# Antibody substitutions at a helical surface of a bacterial macro domain

The antibody Fv examined here covers a helical surface of a bacterial macro domain-containing protein, where hydrophobic side chains lie among acidic and basic ones. All structures and binding outcomes described here come from computation, not experiment.

Target sequence: MKYKIIQDDVFNHKDCYYAHCISRDYALGAGIAVEFNRRYNMKKILIELSKEKPETLKEKCIEVDNVFNLITKDRYWQIPSYKSLEESLIEMREKISENKNIKRLVMPKIGCGLDRLSWDKVEPMIKDIFKDLDIEIVVCYL

Starting Fv: VH: QVQLVQSGAEVKKPGASVKVSCKASGYIPTEIKFHWVRQAPGQGLEWMGYIKLKSGDTKYNEKFKGKATMTSDTSASTAYMELSSLRSDDTAVYYCARGLAVFTRVLKYWGQGTTVTVSS VL: DIVMTQSPSTLSASVGDRVTITCKASQSIDDELAWYQQKPGKAPKLLISDASTLQSGVPSRFSGSGSGTEFTLTISSLQPDDFATYFCQQALTDSLTFGQGTKLEIK

Predicted complex (target, then binder):
């Protein structure tokens, strides 16, 4: 695994997969999730996918196009736990390990800011979960 | 493909010691807890304690302090549990188990169990 | 220690029956409860985490409910493969505790 953290906009990076955190209610009303919704029509796609495949409502990582939607809380007003973030990241790891075409993963400082988790705990968690995969991880902050 | 593979069955006399191993493979989080769970014949599950593979940090159920000693070998991805001064009521199946990840406390992955029989 | 108490200890039922097993905690554990299935000679299998979250590969006839101190495991239509022993486990603290088990037998 290659890892870097840089001051940049996530969307300046192309030919990659993205990851971001959302709530199970598919609100996508704050933070970077607003931009993913604007670019991908993500909320509508997630709602329709859950209607067509009810088992989707139990997934903690939902892949849509080149975006991993990490389900870290049930309602938009809640704060995620390190447990819920860890579980969603493990499901993302499994999806990445099964698709050799995924070579770059670009994300914000997930779990931080509005979600109030400490990057000092989240960064080591990310590095540990993906340590043995052949992937480049780029973390972007503004 | 997380797997936990335990050492084979043991037959011991009272007063002896036994050391059970649990080798982990697949994805292994650095701070993962390896739990030990006892099941006597026809009985329920008893949590004995855990060890963190890398740090060696342990927590014991008070019932098993002095009876059980948990150690680890980080380079071999292996947890160990030694039972000392064996008695016939130490006859049980001993499982190692772990959660999905560091912050989980439910046991998703289980070893096959190691039967320890203590008979005079 | 948080004491987990299951009822009943033994349950006799027929294929097709709806079955309910209860687990009570000595103090509130919020939703931090797991259910396991164990067949003779096998390791326990995790069925449900967080009181109601079904594990991958577990049939939808299994469901869990409850919060605080009282929890239930329900099998909506019993199948031959479901005759086993079931354990609840609190996952609130690092000192795990299990219920004493419920043996589900064929009637």
């Amino acid at each position: 695994m290659k890892y870097k953290i840089i001051q940049d906009d996530v969307f300046n990076h192309k030919d990659c997969y993205y990851a971001h955190c959302i709530s199970r209610d598919y609100a996508l009303g704050a933070g970077i999730a607003v931009e993913f919704n604007r670019r991908y029509n993500m909320k509508k796609i997630l709602i329709e996918l859950s209607k067509e495949k009810p088992e989707t409502l139990k997934e903690k990582c939902i892949e849509v196009d080149n975006v991993f939607n990490l389900i870290t809380k049930d309602r938009y007003w809640q704060i995620p736990s390190y447990k819920s973030l860890e579980e969603s990241l493990i499901e993302m790891r499994e999806k990445i390990s099964e698709n050799k075409n995924i070579k770059r993963l670009v994300m914000p400082k997930i779990g931080c800011g509005l979600d109030r988790l400490s990057w000092d705990k989240v960064e080591p968690m990310i590095k540990d979960i993906f340590k043995d995969l052949d992937i480049e991880i780029v973390v972007c902050y503004l | 493909q997380v797997q936990l593979v335990q050492s084979g069955a043991e037959v011991k006399k009272p007063g002896a010691s036994v050391k059970v191993s649990c080798k982990a493979s697949g994805y292994i989080p650095t701070e993962i807890k390896f739990h030990w769970v006892r099941q006597a014949p026809g009985q329920g599950l008893e949590w004995m304690g855990y060890i963190k593979l890398k740090s060696g940090d342990t927590k014991y159920n008070e019932k098993f302090k002095g009876k059980a000693t948990m150690t680890s070998d980080t380079s071999a991805s292996t947890a160990y549990m030694e039972l000392s001064s064996l008695r016939s009521d130490d006859t049980a199946v001993y499982y190692c188990a772990r959660g999905l990840a560091v912050f989980t406390r439910v046991l998703k992955y289980w070893g096959q169990g190691t039967t320890v029989t203590v008979s005079s | 220690d948080i004491v987990m108490t299951q009822s009943p200890s033994t349950l006799s039922a027929s294929v097709g029956d709806r079955v309910t097993i209860t687990c009570k905690a000595s103090q509130s554990i919020d939703d931090e409860l797991a259910w396991y299935q164990q067949k003779p000679g096998k390791a326990p299998k995790l069925l449900i985490s967080d009181a109601s979250t079904l594990q991958s590969g577990v049939p939808s006839r299994f469901s869990g409910s409850g919060s605080g101190t009282e929890f239930t495991l329900t099998i909506s239509s019993l199948q031959p493969d479901d005759f086993a022993t079931y354990f609840c486990q609190q996952a609130l603290t690092d000192s795990l505790t299990f219920g004493q088990g419920t043996k589900l037998e064929i009637k």

Antibody residues are marked HC (heavy chain) or LC (light chain) and numbered sequentially along each chain; unmarked residues belong to the target. Initially, CDR-H1 meets Ile90, Arg93, Asp128, Ile129 and Lys131, CDR-H3 covers the region around Glu86, and LC Glu32 and LC Asp50 form salt bridges with Lys83. Each mutant is made from and compared with the running best, at first the starting Fv.

## HC Y27F and A101H

HC Tyr27 rests against Ile90, Arg93 and Ile129, and HC Ala101 against Glu86. Modeled together, Y27F and A101H appear to impair binding severely. No reliable pose emerges, and the effect of losing a hydroxyl cannot be separated from that of adding an imidazole.

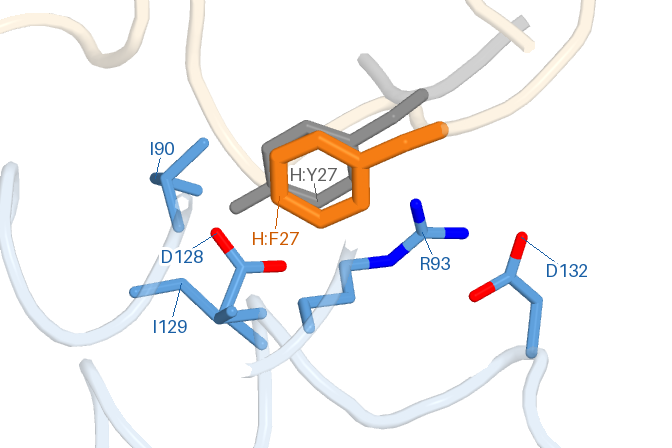
HC Y27F near Ile90, Arg93 and Ile129, with the old side chain gray, the new one orange and target residues blue. These views use one predicted model apiece and draw its polar contacts as dashes; only those that persist from model to model count as bonds in the text.

## HC Y27T and T30R

HC Tyr27 covers the two isoleucines, while HC Thr30 hydrogen-bonds to Asp128. If Y27T and T30R are made, predicted binding is much poorer. The complex is uncertain, but threonine may be too short to replace the ring, and arginine too long to preserve the hydrogen bonding.

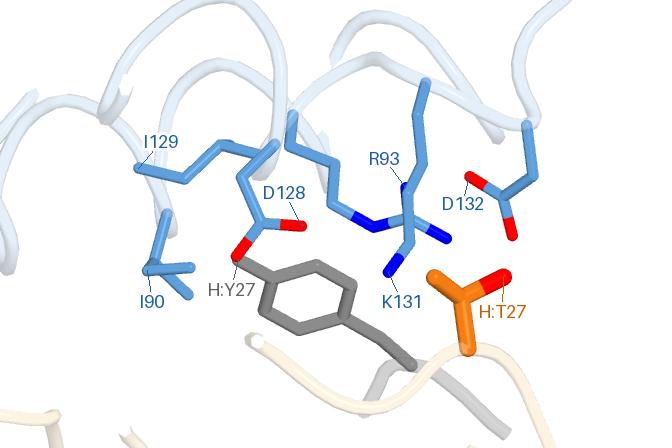
HC Y27T overlaid on the earlier pose, near Ile90, Arg93 and Ile129.

## HC P29A and A101S

HC Pro29 grazes Asp128, and HC Ala101 contacts Glu86. The computed verdict on P29A with A101S is greatly reduced binding. No dependable structure shows why; removing proline could loosen CDR-H1, or serine could fit poorly beside Glu86.

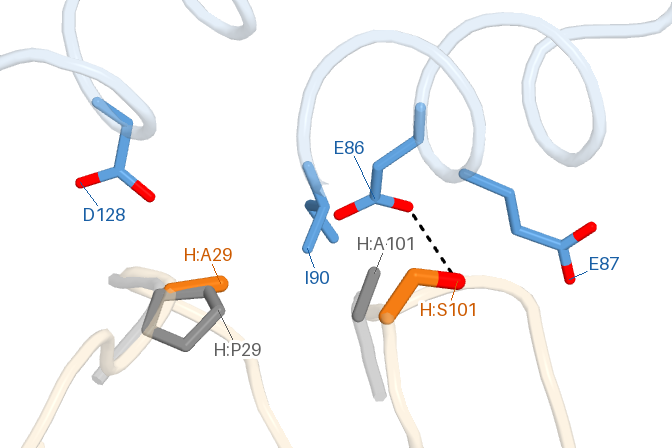
HC P29A and A101S with Glu86, Glu87, Ile90 and Asp128.

## HC Y27M

This mutant replaces only the HC Tyr27 ring lying on Ile90, Arg93 and Ile129. In the model, Y27M appears to weaken binding sharply. The Fv cannot be placed confidently, suggesting that a flexible hydrophobic chain is no substitute for a flat aromatic face.

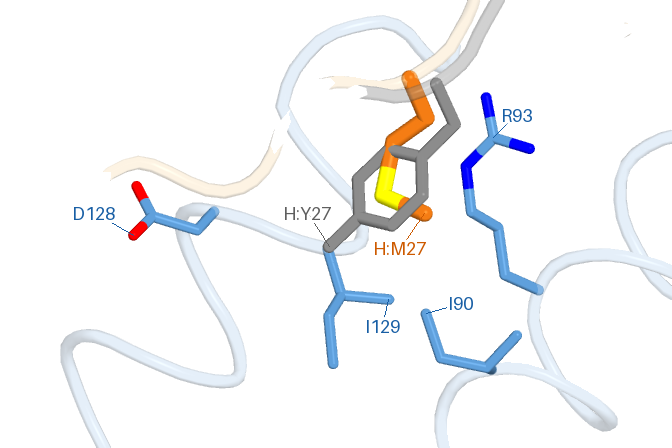
HC Y27M beside Ile90, Arg93 and Ile129.

## HC Y27F and F103Y

HC Tyr27 occupies the isoleucine patch, while HC Phe103 lies against Tyr82, Lys83, Glu86 and Met125. With Y27F and F103Y, binding is expected to be better, and this mutant becomes the running best.

Both rings keep their partners, and the backbone hydrogen bond from HC 103 to Glu86 persists, although HC Thr104 loses its packing against Glu87. A hydroxyl may suit the more polar surroundings of HC 103, but the contacts do not explain the gain or assign it to either substitution.

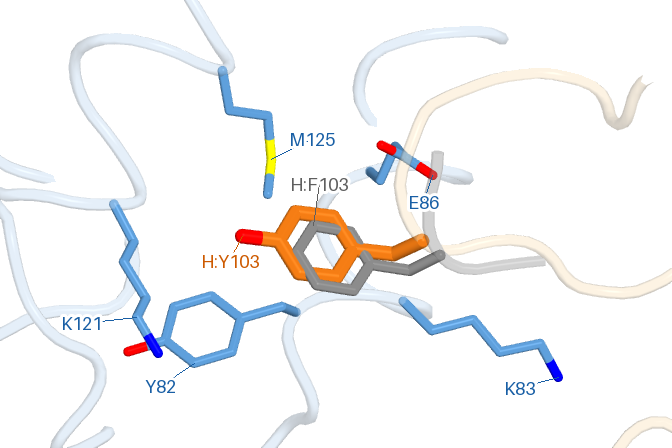
HC F103Y among Tyr82, Lys83, Glu86, Lys121 and Met125.

## HC F27M and T104G

HC Phe27 now covers Ile90, Arg93 and Ile129, and HC Thr104 brushes Glu86 and Glu87. The prediction for F27M with T104G is much weaker binding. No clear pose forms, echoing the earlier methionine mutant, although glycine may contribute.

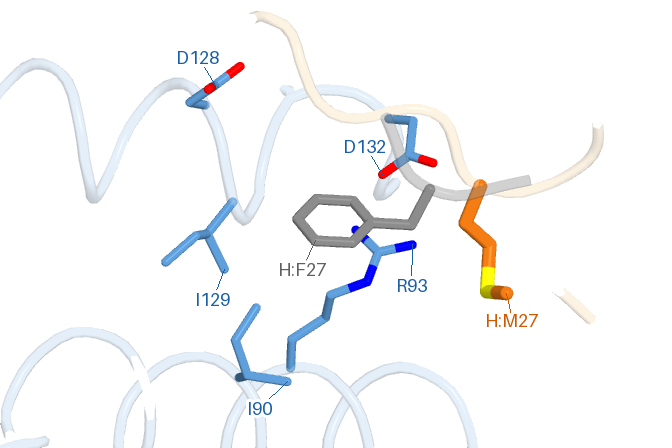
HC F27M overlaid on the earlier pose, near Ile90, Arg93 and Ile129.

## HC P29R and T30R

HC Pro29 lightly contacts Asp128 and Lys131, and HC Thr30 hydrogen-bonds to Asp128. When modeled, P29R and T30R appear to impair binding greatly. The pose is unresolved. Arginine could pair with Asp128, but added bulk or repulsion from Lys131 may outweigh that attraction.

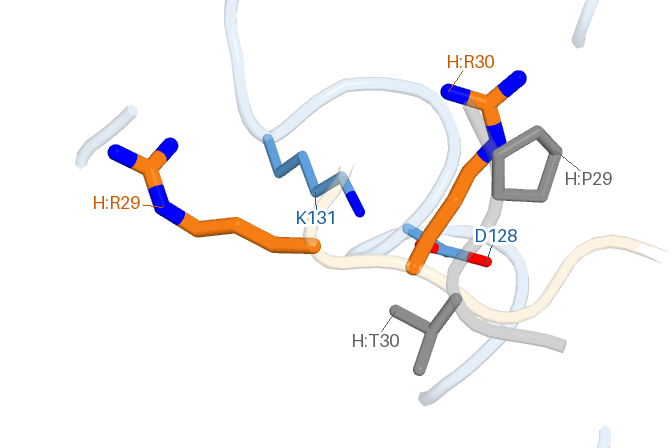
HC P29R and T30R overlaid on the earlier pose, with Asp128 and Lys131.

## HC V102W

HC Val102 makes a backbone hydrogen bond to Glu86. If V102W is made, binding is predicted to be far poorer. No trustworthy pose remains, perhaps because the large indole prevents the loop backbone from approaching Glu86.

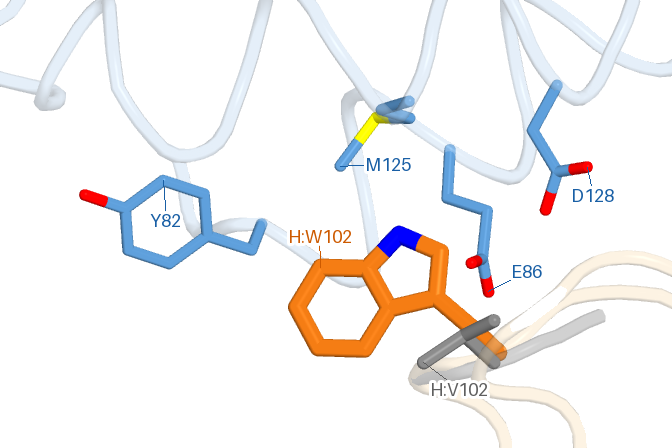
HC V102W overlaid on the earlier pose, near Tyr82, Glu86, Met125 and Asp128.

## HC A101G

HC Ala101 presses against Glu86. The computed verdict on A101G is greatly improved binding, and the substitution joins the running best.

Glycine only skims Glu86 and Ile90, so added packing does not explain the gain. Removing the methyl group may relieve crowding, or permit a backbone conformation that better presents the neighboring hydrogen bonds to Glu86. Either reading fits the earlier losses in mutants carrying histidine or serine here.

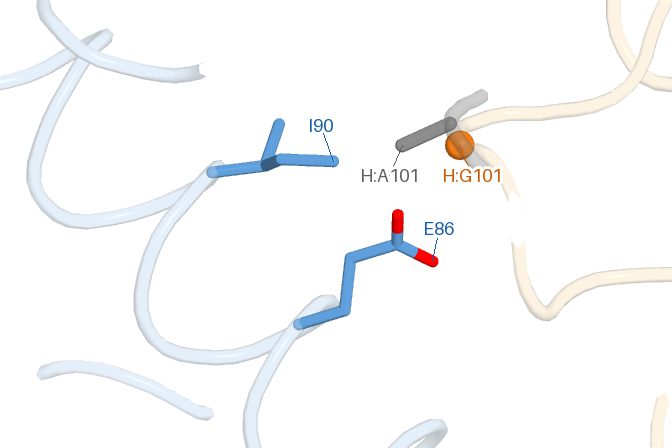
HC A101G beside Glu86 and Ile90.

## HC F27Y and G101L

HC Phe27 sits on the isoleucine patch, and HC Gly101 just reaches Glu86 and Ile90. Modeling F27Y with G101L suggests severely impaired binding, with no credible pose. Since tyrosine is accommodated in the starting complex, crowding by leucine is the likelier cause.

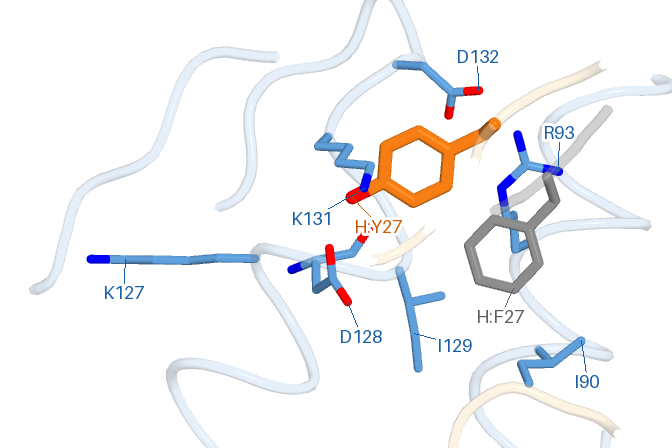
HC F27Y overlaid on the earlier pose, near Ile90, Arg93 and Ile129.

## HC T104L and LC D50Y

HC Thr104 grazes Lys83, Glu86 and Glu87, while LC Asp50 pairs with Lys83 close to the like-charged Glu87. With T104L and D50Y, binding is expected to be much poorer.

Both new side chains contact Lys83, but the salt bridge disappears and HC Leu100 loses its packing against Glu87. Nonpolar contact may compensate poorly for the charge pair, though neither substitution is tested alone.

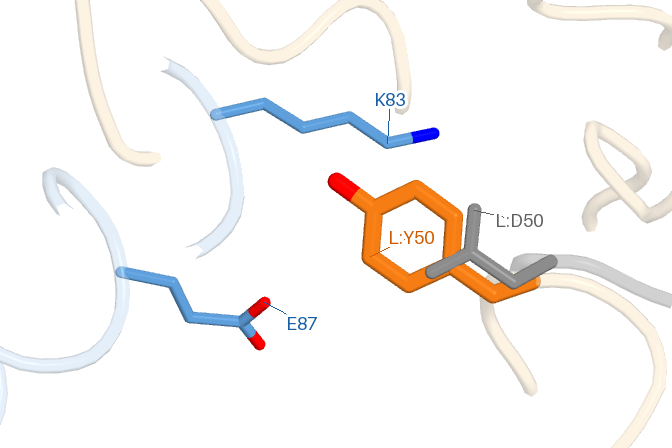
LC D50Y with Lys83 and Glu87.

## HC P29H

HC Pro29 makes only marginal contact with Asp128 and Lys131. The predicted result of P29H is greatly reduced binding.

Histidine settles against Ile90 and Ile129, while HC Phe27 loses Ile90, and HC Ile28 and HC Thr30 lose their hydrogen bonds to Lys131. The new ring seems to compete for the hydrophobic patch and displace the loop.

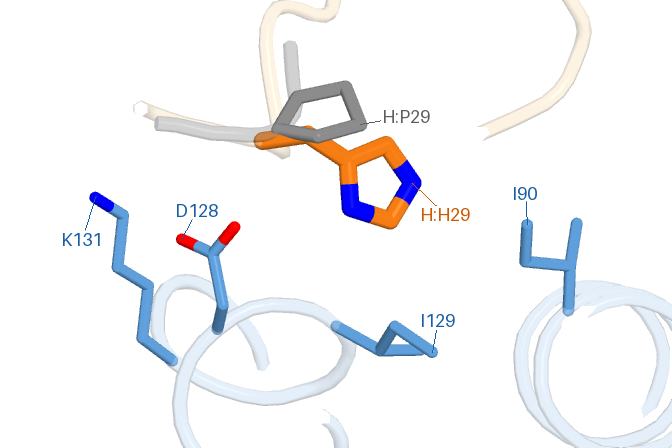
HC P29H among Ile90, Asp128, Ile129 and Lys131.

## HC V102Y

HC Val102 holds Glu86 through a backbone hydrogen bond. As modeled, V102Y appears to impair binding. That bond survives and HC Thr104 gains contact with Lys83, so the contacts leave the decline unexplained. As with tryptophan, aromatic bulk may strain the loop.

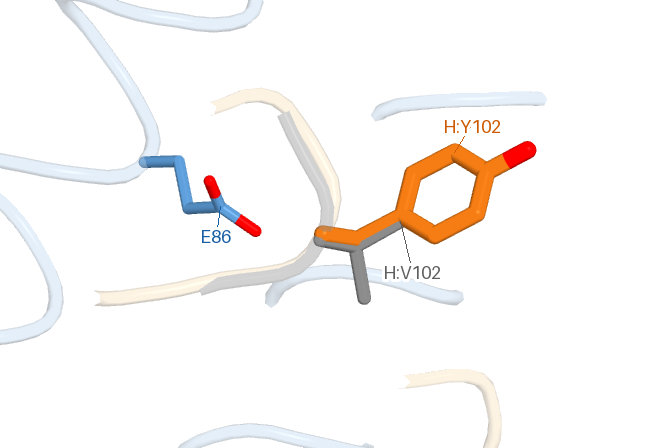
HC V102Y beside Glu86.

## HC V102L and Y103K

HC Val102 and HC Tyr103 both make backbone bonds to Glu86, and the ring also meets Tyr82, Lys83 and Met125. If V102L and Y103K are made, predicted binding is far poorer. No reliable pose is found. Losing the ring and placing a positive charge near Lys83 are plausible causes, though leucine may contribute.

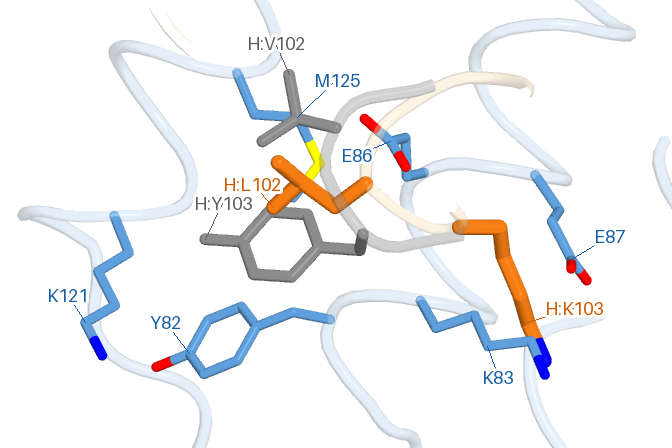
HC V102L and Y103K overlaid on the earlier pose, with Tyr82, Lys83, Glu86 and Met125.

## HC V102N and Y103W

The same Glu86-binding pair, HC Val102 and HC Tyr103, becomes asparagine and tryptophan. The computed verdict is essentially unchanged binding, so the running best stands.

Tryptophan retains the ring contacts, both backbone bonds persist, asparagine adds a hydrogen bond to Asp128, and HC Thr104 gains packing against Lys83. HC 103 apparently accepts a larger aromatic, although opposing effects of the substitutions could cancel.

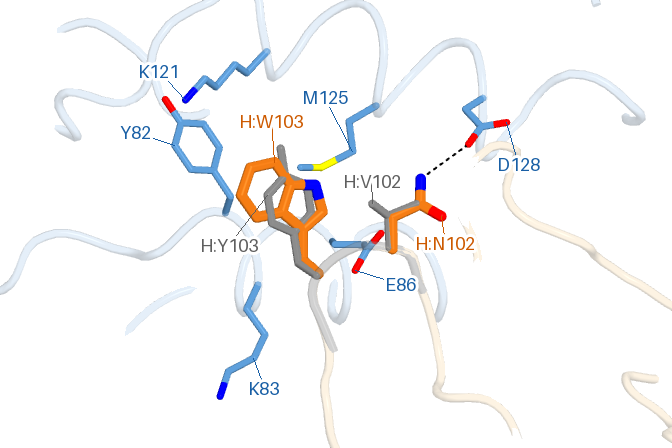
HC V102N and Y103W with Tyr82, Lys83, Glu86, Met125 and Asp128.

## HC T104S and V106A

HC Thr104 brushes Lys83, Glu86 and Glu87, whereas HC Val106 has no persistent target contact. Modeled together, T104S and V106A appear to enhance binding, and both enter the running best.

Serine only grazes the glutamates, and alanine makes no steady contact. No new interaction accounts for the gain; smaller side chains may let CDR-H3 settle more easily.

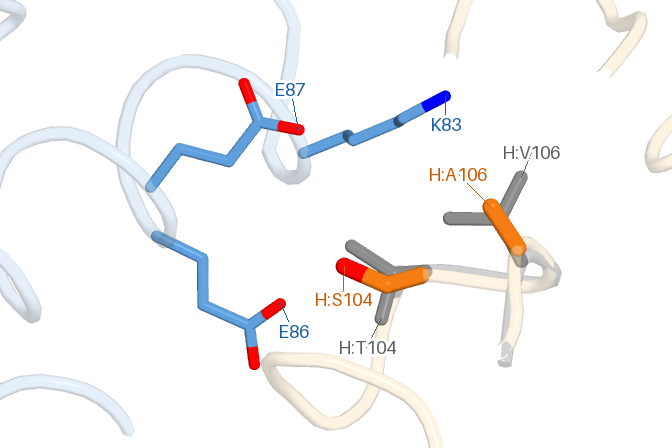
HC T104S and V106A with Lys83, Glu86 and Glu87.

## HC F27V and Y103N

HC Phe27 covers the patch around Ile90, and HC Tyr103 the one around Tyr82 and Met125. With F27V and Y103N, binding is expected to be far poorer. No convincing pose remains, probably because these smaller side chains cannot replace the aromatic packing.

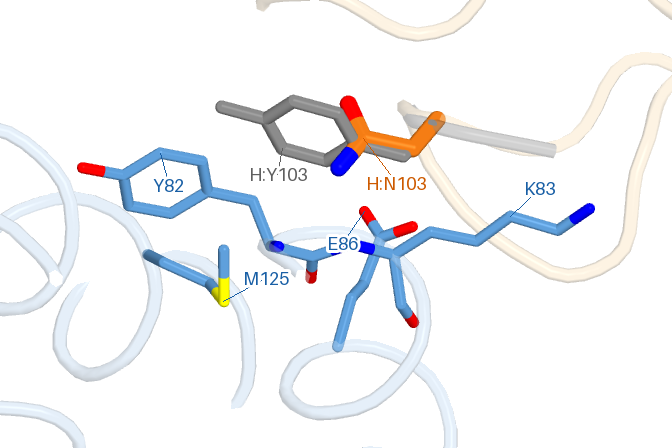
HC Y103N overlaid on the earlier pose, with Tyr82, Lys83, Glu86 and Met125.

## HC Y27F, A101G, F103Y, T104S and V106A combined

The best design overall carries these five substitutions. Its interface is modeled with confidence, and it is predicted to bind far better than the starting Fv.

Final Fv: VH: QVQLVQSGAEVKKPGASVKVSCKASGFIPTEIKFHWVRQAPGQGLEWMGYIKLKSGDTKYNEKFKGKATMTSDTSASTAYMELSSLRSDDTAVYYCARGLGVYSRALKYWGQGTTVTVSS VL: DIVMTQSPSTLSASVGDRVTITCKASQSIDDELAWYQQKPGKAPKLLISDASTLQSGVPSRFSGSGSGTEFTLTISSLQPDDFATYFCQQALTDSLTFGQGTKLEIK

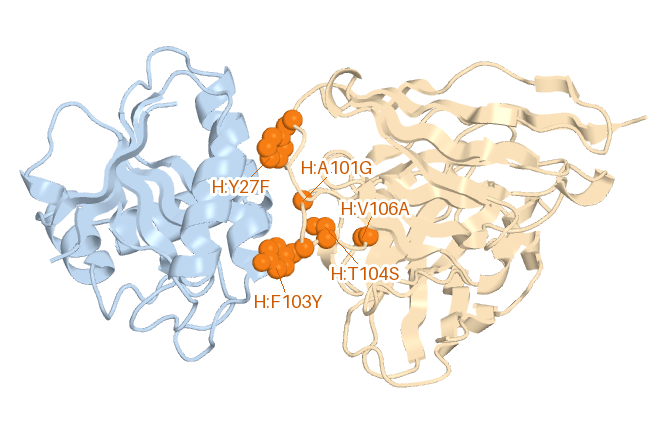
The final complex, with the target pale blue, the Fv pale orange and side chains differing from the start as orange spheres.

The predictions favor two aromatic anchors: phenylalanine at HC 27 against Ile90, Arg93 and Ile129, and tyrosine at HC 103 against Tyr82, Lys83, Glu86 and Met125. HC Leu100 adds packing against Glu87 and Ile90. Hydrogen bonds tie HC Ile28 to Lys131, HC Thr30 to Asp128 and Lys131, and the backbone of HC 102 and 103 to Glu86, while acidic LC Glu32 and LC Asp50 pair with Lys83.

Around these contacts, the models prefer compact residues: proline at HC 29, glycine at HC 101, and serine with alanine at HC 104 and 106. They disfavor nonaromatic anchors, histidine at HC 29 and large rings at HC 102. On the less direct evidence of paired substitutions, they also argue against enlarging HC 101, placing arginine at HC 30 or giving up the LC Asp50 salt bridge.